# Design review: a minibinder for a Cyperoideae LOB domain-containing protein

The target was a LOB domain-containing protein from Cyperoideae, or possibly one domain of it. Its binding site was a largely helical surface, with hydrophobic side chains bordered by polar and charged ones.

Target sequence: MGSELPCAACRLLHRKCSPDCILAPYFPADQPNKFVIVHKVFGASNVAKMLQILADATREDAVKSLVYEANARLRDPIYGCTSTISYLQGCIQQLQSQLKSTQDQVIESQEQNNLLLQVYKEMSRTDSSSINRSFISTTVYQTASMESCHIYNK

Starting design, an 82-residue minibinder: MAEARRQRIELLRRPGPPERHPQIMVVISIAFDLIDGAITRDEGVRLAREAGITAERRRVDGEDRLVFRLRYPDEEEVVEYR

In silico complex, binder last:
Amino acid sequence: MGSELPCAACRLLHRKCSPDCILAPYFPADQPNKFVIVHKVFGASNVAKMLQILADATREDAVKSLVYEANARLRDPIYGCTSTISYLQGCIQQLQSQLKSTQDQVIESQEQNNLLLQVYKEMSRTDSSSINRSFISTTVYQTASMESCHIYNK
Amino acid sequence: MAEARRQRIELLRRPGPPERHPQIMVVISIAFDLIDGAITRDEGVRLAREAGITAERRRVDGEDRLVFRLRYPDEEEVVEYR
Repeated sequence: MGSELPCAACRLLHRKCSPDCILAPYFPADQPNKFVIVHKVFGASNVAKMLQILADATREDAVKSLVYEANARLRDPIYGCTSTISYLQGCIQQLQSQLKSTQDQVIESQEQNNLLLQVYKEMSRTDSSSINRSFISTTVYQTASMESCHIYNK
Repeated sequence: MAEARRQRIELLRRPGPPERHPQIMVVISIAFDLIDGAITRDEGVRLAREAGITAERRRVDGEDRLVFRLRYPDEEEVVEYR
């Protein structure tokens, strides 16, 4: 099946597609719209120069990024994909922070409940007329303080 | 153009692991500015470093090249601008 067809880039530019066309590997003939949007936003000459300058291993990722950016510029011509990525990353960061805060609160509550249960068990086992309520209050305070500091590493 | 470049740099400064797409877009933006002559090679290195991308000028066989090192959690990608 015809590798004789020019790549999408050469077809759009109305030129012969050579075997060493730098655009051909990334803009195959069966994906014509891929090059159309990249050409419209960046220009064929700029894309070709970019690929020539970049190492071969980087070119595929660069093309994917250029296609993504071109699509984003057609929807947001001033900011492109940077503002969308920035917004989504901010949302992810905020949600991750909220999740961690909630998880810490759950852990703190569970440990506080376990401490209170243990204190009640100690009071029941030592069933005597000299139970010290001040001791119980101090223990609860110290555990709650240690709990709030426990999770952070730098 | 300058505002979009600044926003891309700010994107890489956010907390959390860098995404592959934002880093390579910073390098692509710098490369376009170099091709257009809008910045010097030293300015390109400075802009990359501001985005947290390791960058240096290197002379290879008498050619002055820019080398950008894009770091990801389990790999490094090297981009050379001739």

All structures here were computed models of the binder with its target, and all outcomes were predictions drawn from them rather than measurements.

Initially, the binder's second helix supplied most of the interface. Its I28, A31, F32 and I35 covered a patch that included target F42, M50, I53 and L66, while its R20, H21, I24 and M25 faced target D61, S65, Y68 and E69. On the binder's third strand, V79 and Y81 met target T58 and I53. Each candidate was made from, and compared with, the working design, meaning the best one up to that point.

## Q7L/M25T

Q7L/M25T was predicted to diminish binding. Binder Q7, in the first helix, had only grazed target S83, whereas binder M25 had rested against target S65 and E69. The candidate could not be placed reliably on the target. Threonine's shorter reach and poorer fit in a helix may have mattered, but neither mutation was tested alone. The starting design remained the working design.

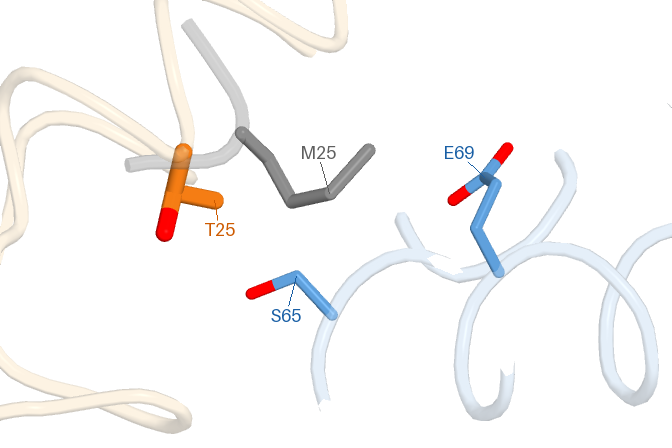
M25T beside target S65 and E69, with the old side chain gray, the new one orange and target residues blue. These views use one predicted model apiece and draw its polar contacts as dashes; the text goes by what most predictions agree on, which may be fewer bonds.

## Y81I

Y81I gave a predicted gain. In the third strand, the isoleucine lay against target I53, as the tyrosine had, but the binder shifted. Binder H21 gained a hydrogen bond to target E69, binder A31 reached target I53, and the backbones of binder E80 and target A55 formed a hydrogen bond. Binder I28 lost contact with target M50. A smaller aliphatic side chain may have let the strand settle more closely. Y81I was carried forward.

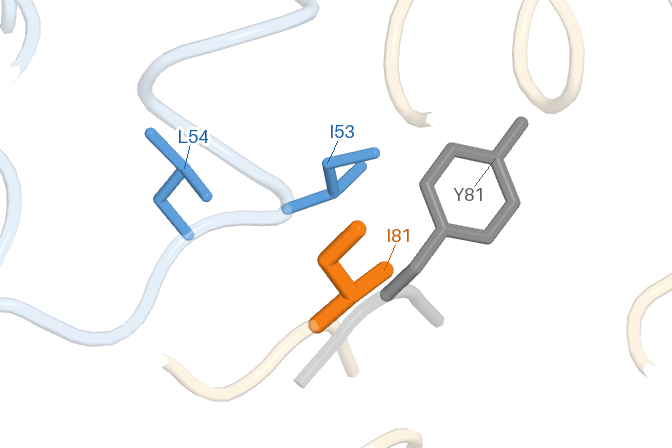
Y81I with target I53 and L54.

## G16R/H21D

With G16R/H21D, predicted affinity fell. Binder G16 sat in a loop without a lasting contact, but binder H21 had touched target S65, Y68, E69 and C81 and hydrogen-bonded to E69. The new binding arrangement was uncertain. An aspartate near that glutamate could have been repelled, although the loop mutation may also have contributed. Neither was kept.

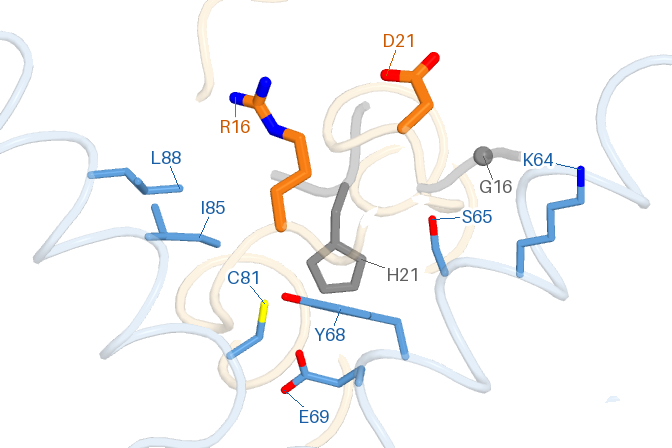
H21D and G16R laid onto the earlier pose, with target residues including S65, Y68, E69 and C81.

## A4Y/H21R

A4Y/H21R brought a predicted loss and was set aside. In the first helix, the new tyrosine reached target I78 and Y79 and hydrogen-bonded to the I78 backbone, where alanine had made no consistent contact. Binder R21, however, retained only target Y68 from the histidine's partners, and in the shifted pose binder A31 left target I53. A long, flexible arginine may have fitted less well than the compact ring, despite a charge complementary to target E69.

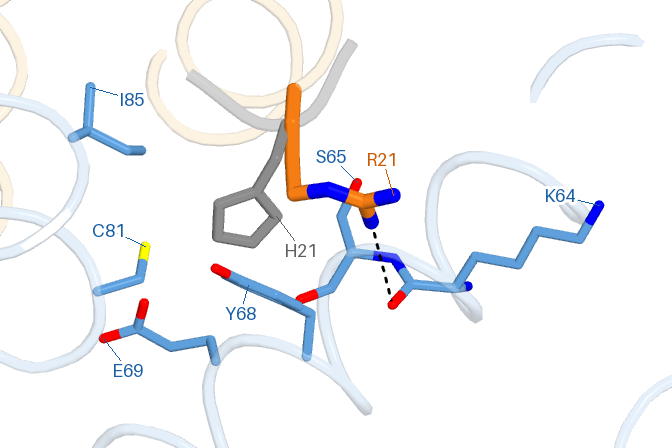
H21R near target S65, Y68, E69 and C81.

## R8Y

R8Y was predicted to diminish binding greatly. Binder R8, in the first helix, had no persistent target partner in this working design, and the candidate yielded no dependable pose. The contacts therefore did not explain the result. The arginine stayed.

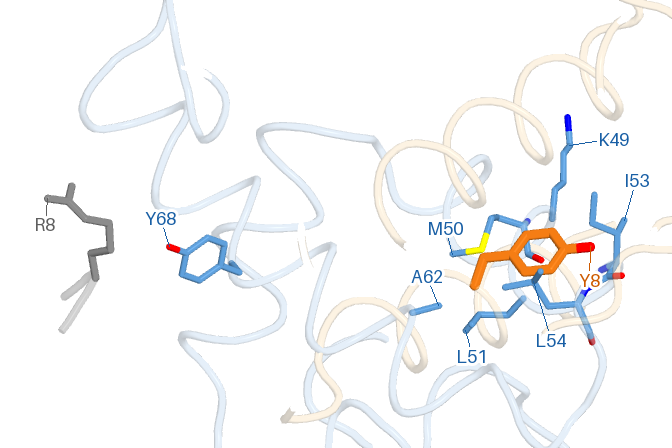
R8Y overlaid on the earlier pose, with target residues including M50, I53, A62 and Y68.

## R82T

R82T left predicted affinity about the same and was not adopted. The binder's last residue kept its backbone hydrogen bond with target I53 through a shift in pose. Threonine traded the arginine's packing against I53 for another hydrogen bond to that backbone, and removed a positive charge near target R59. These effects may have offset each other.

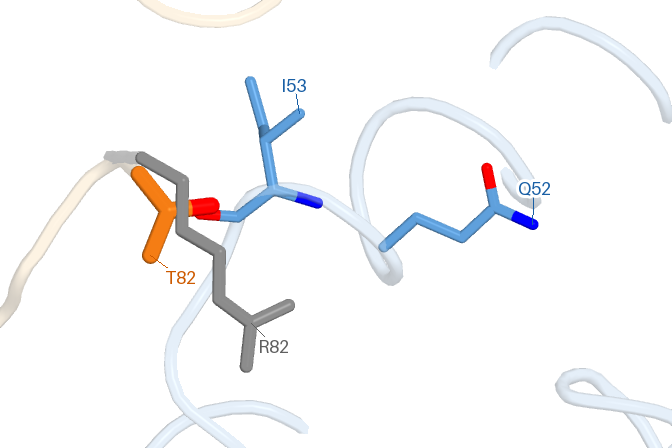
R82T beside target Q52 and I53, with the old binder laid onto the new pose.

## I28R

Predicted affinity fell sharply with I28R. Binder I28, in the second helix, had nestled against target A62 and L66, and the candidate could not be modelled in a trustworthy position. The likely cost was placing a charged group against a nonpolar surface, where it would have to shed water. The mutation was dropped.

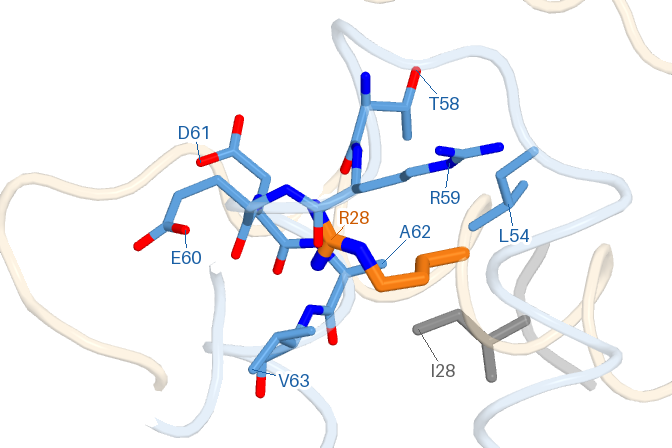
I28R superimposed on the earlier pose, with target residues including L54, T58, D61 and A62.

## H21E

H21E produced a predicted loss. The glutamate only brushed target Y68, giving up the histidine's contacts with target S65 and C81 and its hydrogen bond to target E69. As the binder moved, its R8 formed a salt bridge with target E69, but its F32 lost target L66. This single mutation supported a preference for histidine here, plausibly for its shape and hydrogen bonding as well as its lack of negative charge. Binder H21 was retained.

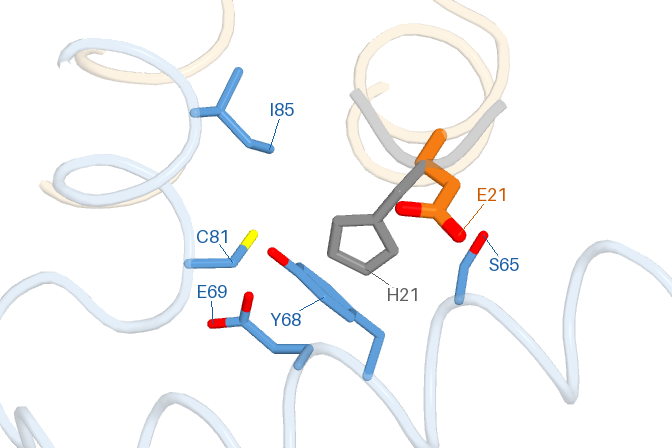
H21E with target S65, Y68, E69, C81 and I85.

## L11V/L12A/I24L/M25F

L11V/L12A/I24L/M25F made little difference to predicted binding and was not kept. Neither first-helix leucine had engaged the target steadily. Binder V11 now met target T82 and I85, while binder A12 stayed clear. In the second helix, L24 added target S65 to the existing D61 contact, and F25 kept target E69 but lost S65.

The pose shifted, bringing binder Q7 to target Y79 and binder R8 to target T82, though also near the like-charged R73. Binder H21 lost its hydrogen bond to target E69, and binder I28 and A31 lost target L66 and I53, respectively. Gains along one helix seemed to balance losses along the other.

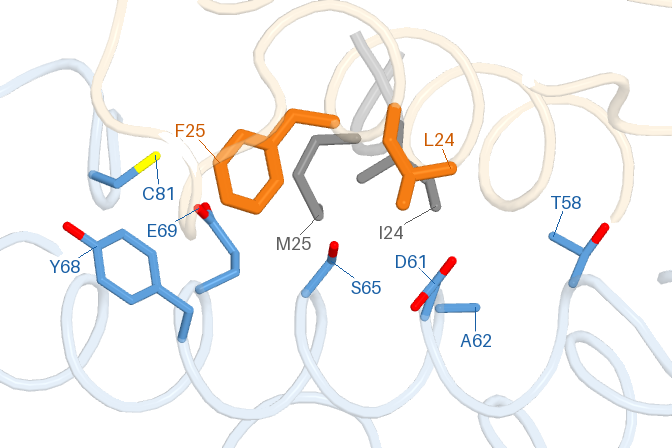
M25F and I24L near target D61, S65, Y68 and E69.

## P22L/V79W

P22L/V79W was predicted to boost binding greatly. Where binder V79 had touched only target T58, tryptophan spread across target L54, T58, D61 and A62. Binder L22 reached target I85, which the proline had not. The adjusted pose brought binder M25 to target L66 and binder I28 back to target M50, moved binder I24 from target D61 to S65, and broke binder E80's backbone bond with target A55.

The broad indole ring probably buried more surface, and leucine may have steadied the second helix while adding a hydrophobic contact. Their shares could not be separated, and both entered the working design.

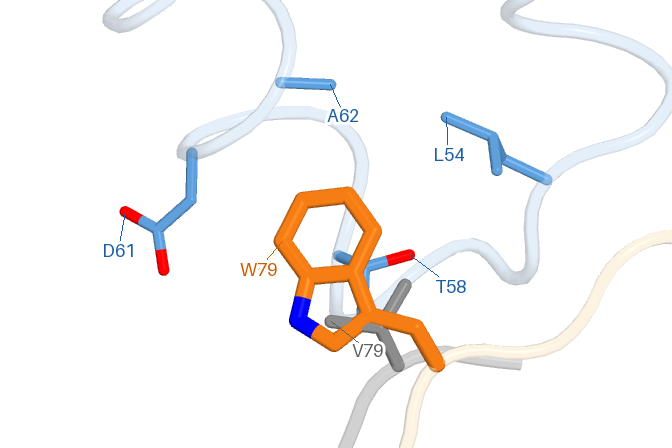
V79W with target L54, T58, D61 and A62.

## R8V/L22F/I28R/R82S

R8V/L22F/I28R/R82S led to a large predicted loss and was discarded. Binder R28 still touched target M50 and L66 but left A62, forming a hydrogen bond to target S65 and a salt bridge with target E69. Binder H21 lost its hydrogen bonds to those same residues, and R8V removed another salt bridge to target E69. Binder F22 and S82 preserved contact with target I85 and the I53 backbone, respectively. The new arginine may have competed with the histidine. That fitted the predicted loss for I28R alone, although the other mutations could have contributed.

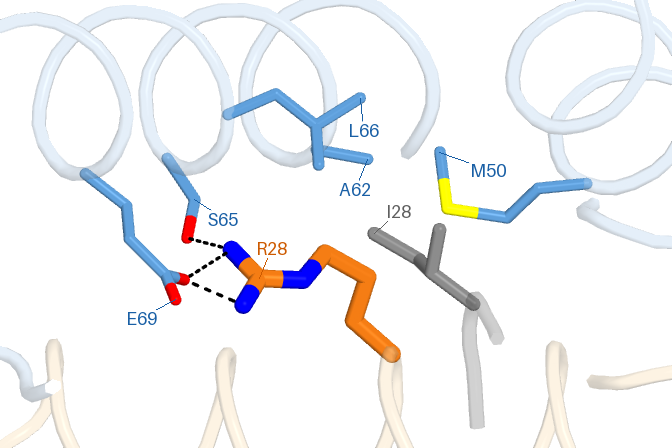
I28R among target M50, A62, S65, L66 and E69.

## E3S/F32L/W79I/I81V

With E3S/F32L/W79I/I81V, predicted affinity fell steeply. Binder F32 had spanned target F42, N46, M50 and L66, but leucine reached only M50. Likewise, binder I79 kept only target T58. Binder V81 still met target I53, E3S removed a marginal contact with target I78, and binder I35 lost target M50. Shrinking two aromatic side chains together probably left the hydrophobic surface poorly covered. The working design stood.

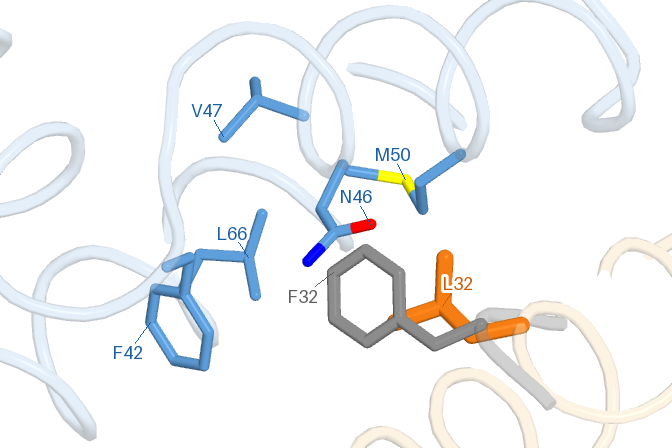
F32L with target F42, N46, V47, M50 and L66.

## A4W/R8Y/E19P/L47I

Predicted affinity rose with A4W/R8Y/E19P/L47I. Binder A4 had scarcely reached target R73, whereas tryptophan lay across R73 and the target loop at I78, Y79 and G80. Binder R8 had paired with target E69 while sitting near the positive R73. The neutral tyrosine hydrogen-bonded to both and leaned on target T82. Binder P19 kept the glutamate's contact with target I85, and position 47, in the third helix, remained out of contact. Binder L11 also gained target I85 and a backbone hydrogen bond to target Q89, and binder E80 regained its bond with target A55.

R8Y alone had given a large predicted loss in an earlier working design, so its effect apparently depended on context, perhaps on W4 holding the first helix against the target. All four mutations were carried forward.

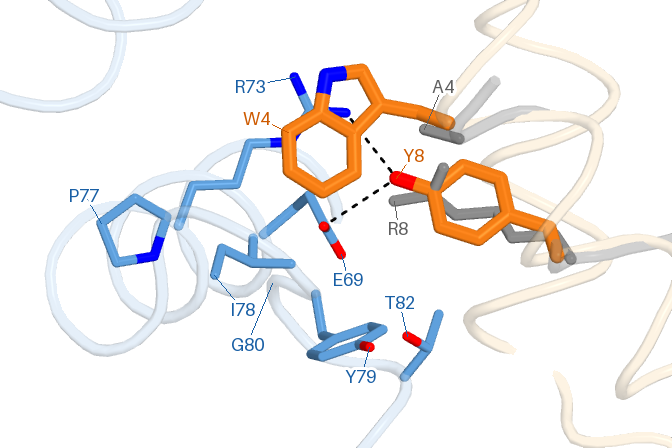
R8Y and A4W near target E69, R73, I78, Y79, G80 and T82.

## I35K

I35K was predicted to leave binding essentially unchanged. In the second helix, lysine kept the isoleucine's contacts with target K49 and M50, lost I53 and hydrogen-bonded to target N46. Binder A31 replaced binder I28 against target M50, and binder H21 lost its hydrogen bond to target S65. Lysine's long hydrocarbon stem may have preserved enough packing while its tip found a polar partner. It was not adopted.

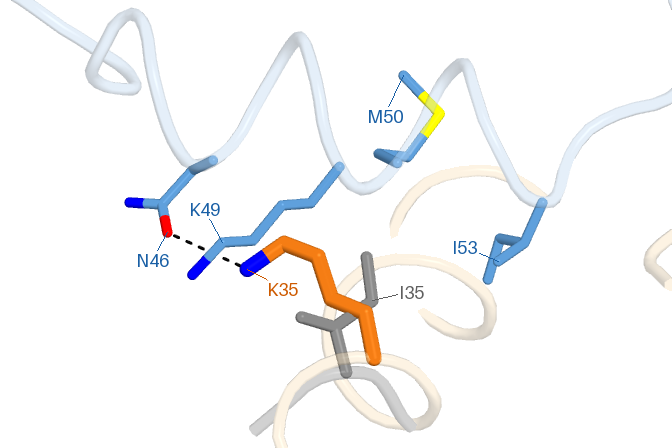
I35K beside target N46, K49, M50 and I53.

## E80V/R82M

E80V/R82M gave neither a clear predicted gain nor a loss, and was not kept. Binder positions 80 and 82 maintained their backbone hydrogen bonds with target A55 and I53. Methionine gave up the arginine's bonds to the backbones of target Q52 and L54, but also removed the like charge near target R59. Reliance on main-chain pairing would explain this tolerance.

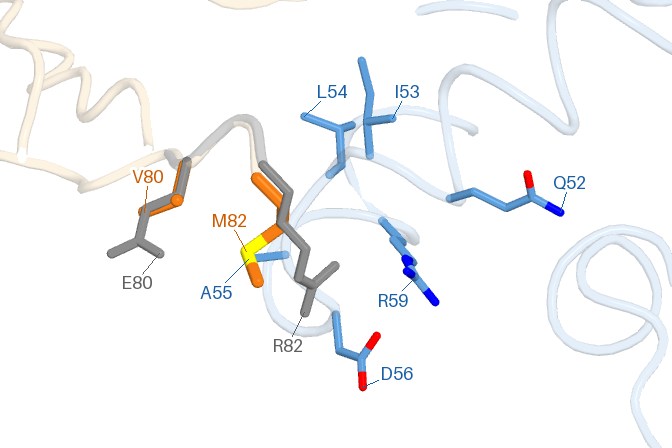
R82M and E80V near target Q52, I53, L54, A55 and R59.

## Y8A/R20H/W79G/I81W

Y8A/R20H/W79G/I81W was predicted to diminish binding. Binder A8 lacked the tyrosine's hydrogen bonds to target E69 and R73, and R20H reduced a salt bridge with target D61 to a glancing contact. Neither binder G79 nor W81 held the target steadily, so a tryptophan farther along the strand did not replace the one removed. Binder W4 gained target E69 but lost I78. With several contacts gone at once, no single mutation could be blamed, and none was retained.

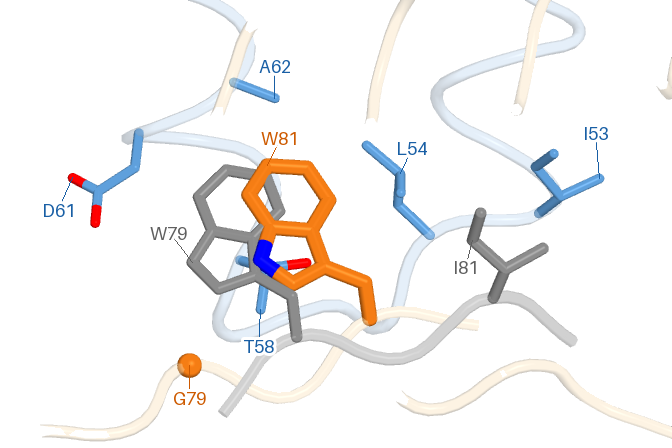
W79G and I81W with target I53, L54, T58, D61 and A62.

## Q7Y/L11P/F32R/E80P

Q7Y/L11P/F32R/E80P caused a large predicted loss and was rejected. Binder R32 kept target N46 and M50 but lost the hydrophobic F42 and L66. Binder P11 retained only target T82, losing I85, S86 and Q89. Q7Y exchanged a hydrogen bond to target T82 for contact with target Y79, while binder W4 lost target I78 and Y79. Binder P80 preserved the backbone bond with target A55. A charge in the hydrophobic patch and a proline in the first helix were both plausible causes.

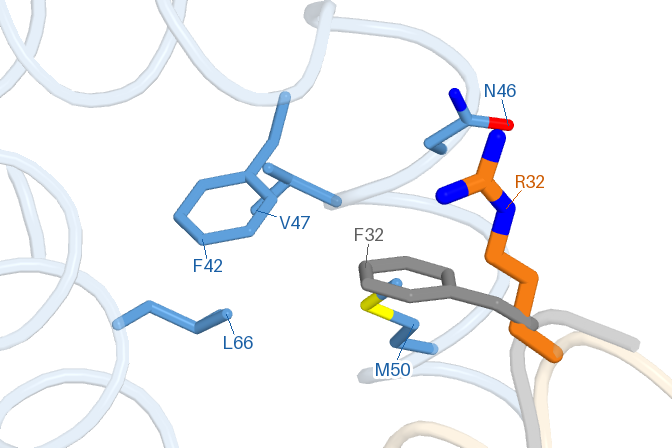
F32R among target F42, N46, V47, M50 and L66.

## R14E/A38S/Y72F/W79F

Predicted affinity held roughly level with R14E/A38S/Y72F/W79F. Binder E14 lost the arginine's hydrogen bond to target S86 and only skimmed target Q89 and Q93, while binder loop positions 38 and 72 stayed out of contact. Binder F79 kept only target T58, and binder P19 left target I85. The thinner contacts did not explain the unchanged result, though phenylalanine may have been an adequate aromatic substitute. The mutations were not carried forward.

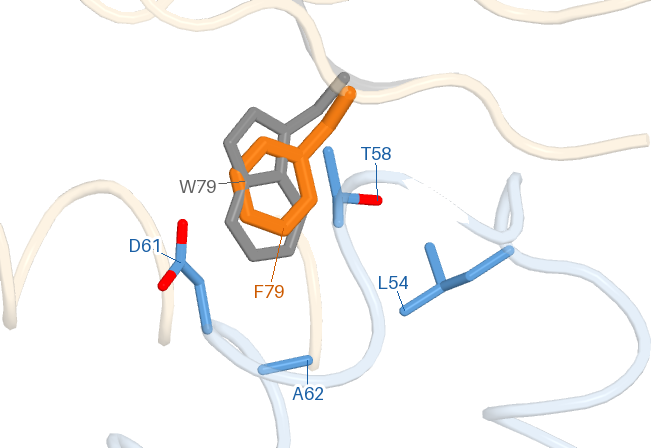
W79F beside target L54, T58, D61 and A62.

## The final design: A4W/R8Y/E19P/P22L/L47I/V79W/Y81I

The best design combined Y81I, P22L/V79W and A4W/R8Y/E19P/L47I. It showed a large predicted gain over the start, and its interface was modelled with confidence.

Final sequence: MAEWRRQYIELLRRPGPPPRHLQIMVVISIAFDLIDGAITRDEGVRIAREAGITAERRRVDGEDRLVFRLRYPDEEEVWEIR

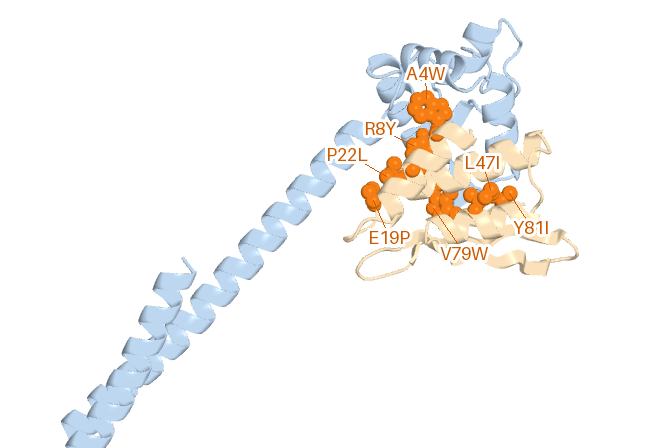
The final complex, with the target pale blue, the binder pale orange and side chains that differ from the start as orange spheres.

## What this target wants from a binder

The predictions favored a hydrophobic center on the binder's second helix, with aliphatic I28 and aromatic F32 covering target F42, M50, A62 and L66. Beside it, they favored histidine at binder position 21, hydrogen-bonding to target S65 and E69. On the third strand, they favored an aromatic residue at 79 near target T58, and isoleucine over tyrosine at 81 against target I53.

The best models extended this interface with binder L22 against target I85, binder W4 on the target loop around I78, and binder Y8 bridging target E69 and R73. These arrived alongside other mutations, and Y8 was favored only in combination. Binder positions 35, 80 and 82 tolerated substitution, the latter two while keeping their backbone hydrogen bonds.

The predictions argued against arginine at binder position 28 and against replacing binder H21, most clearly with glutamate. On the less direct evidence of combined mutations, they also disfavored leucine or arginine at binder position 32, small or aliphatic residues at 79, and proline at 11.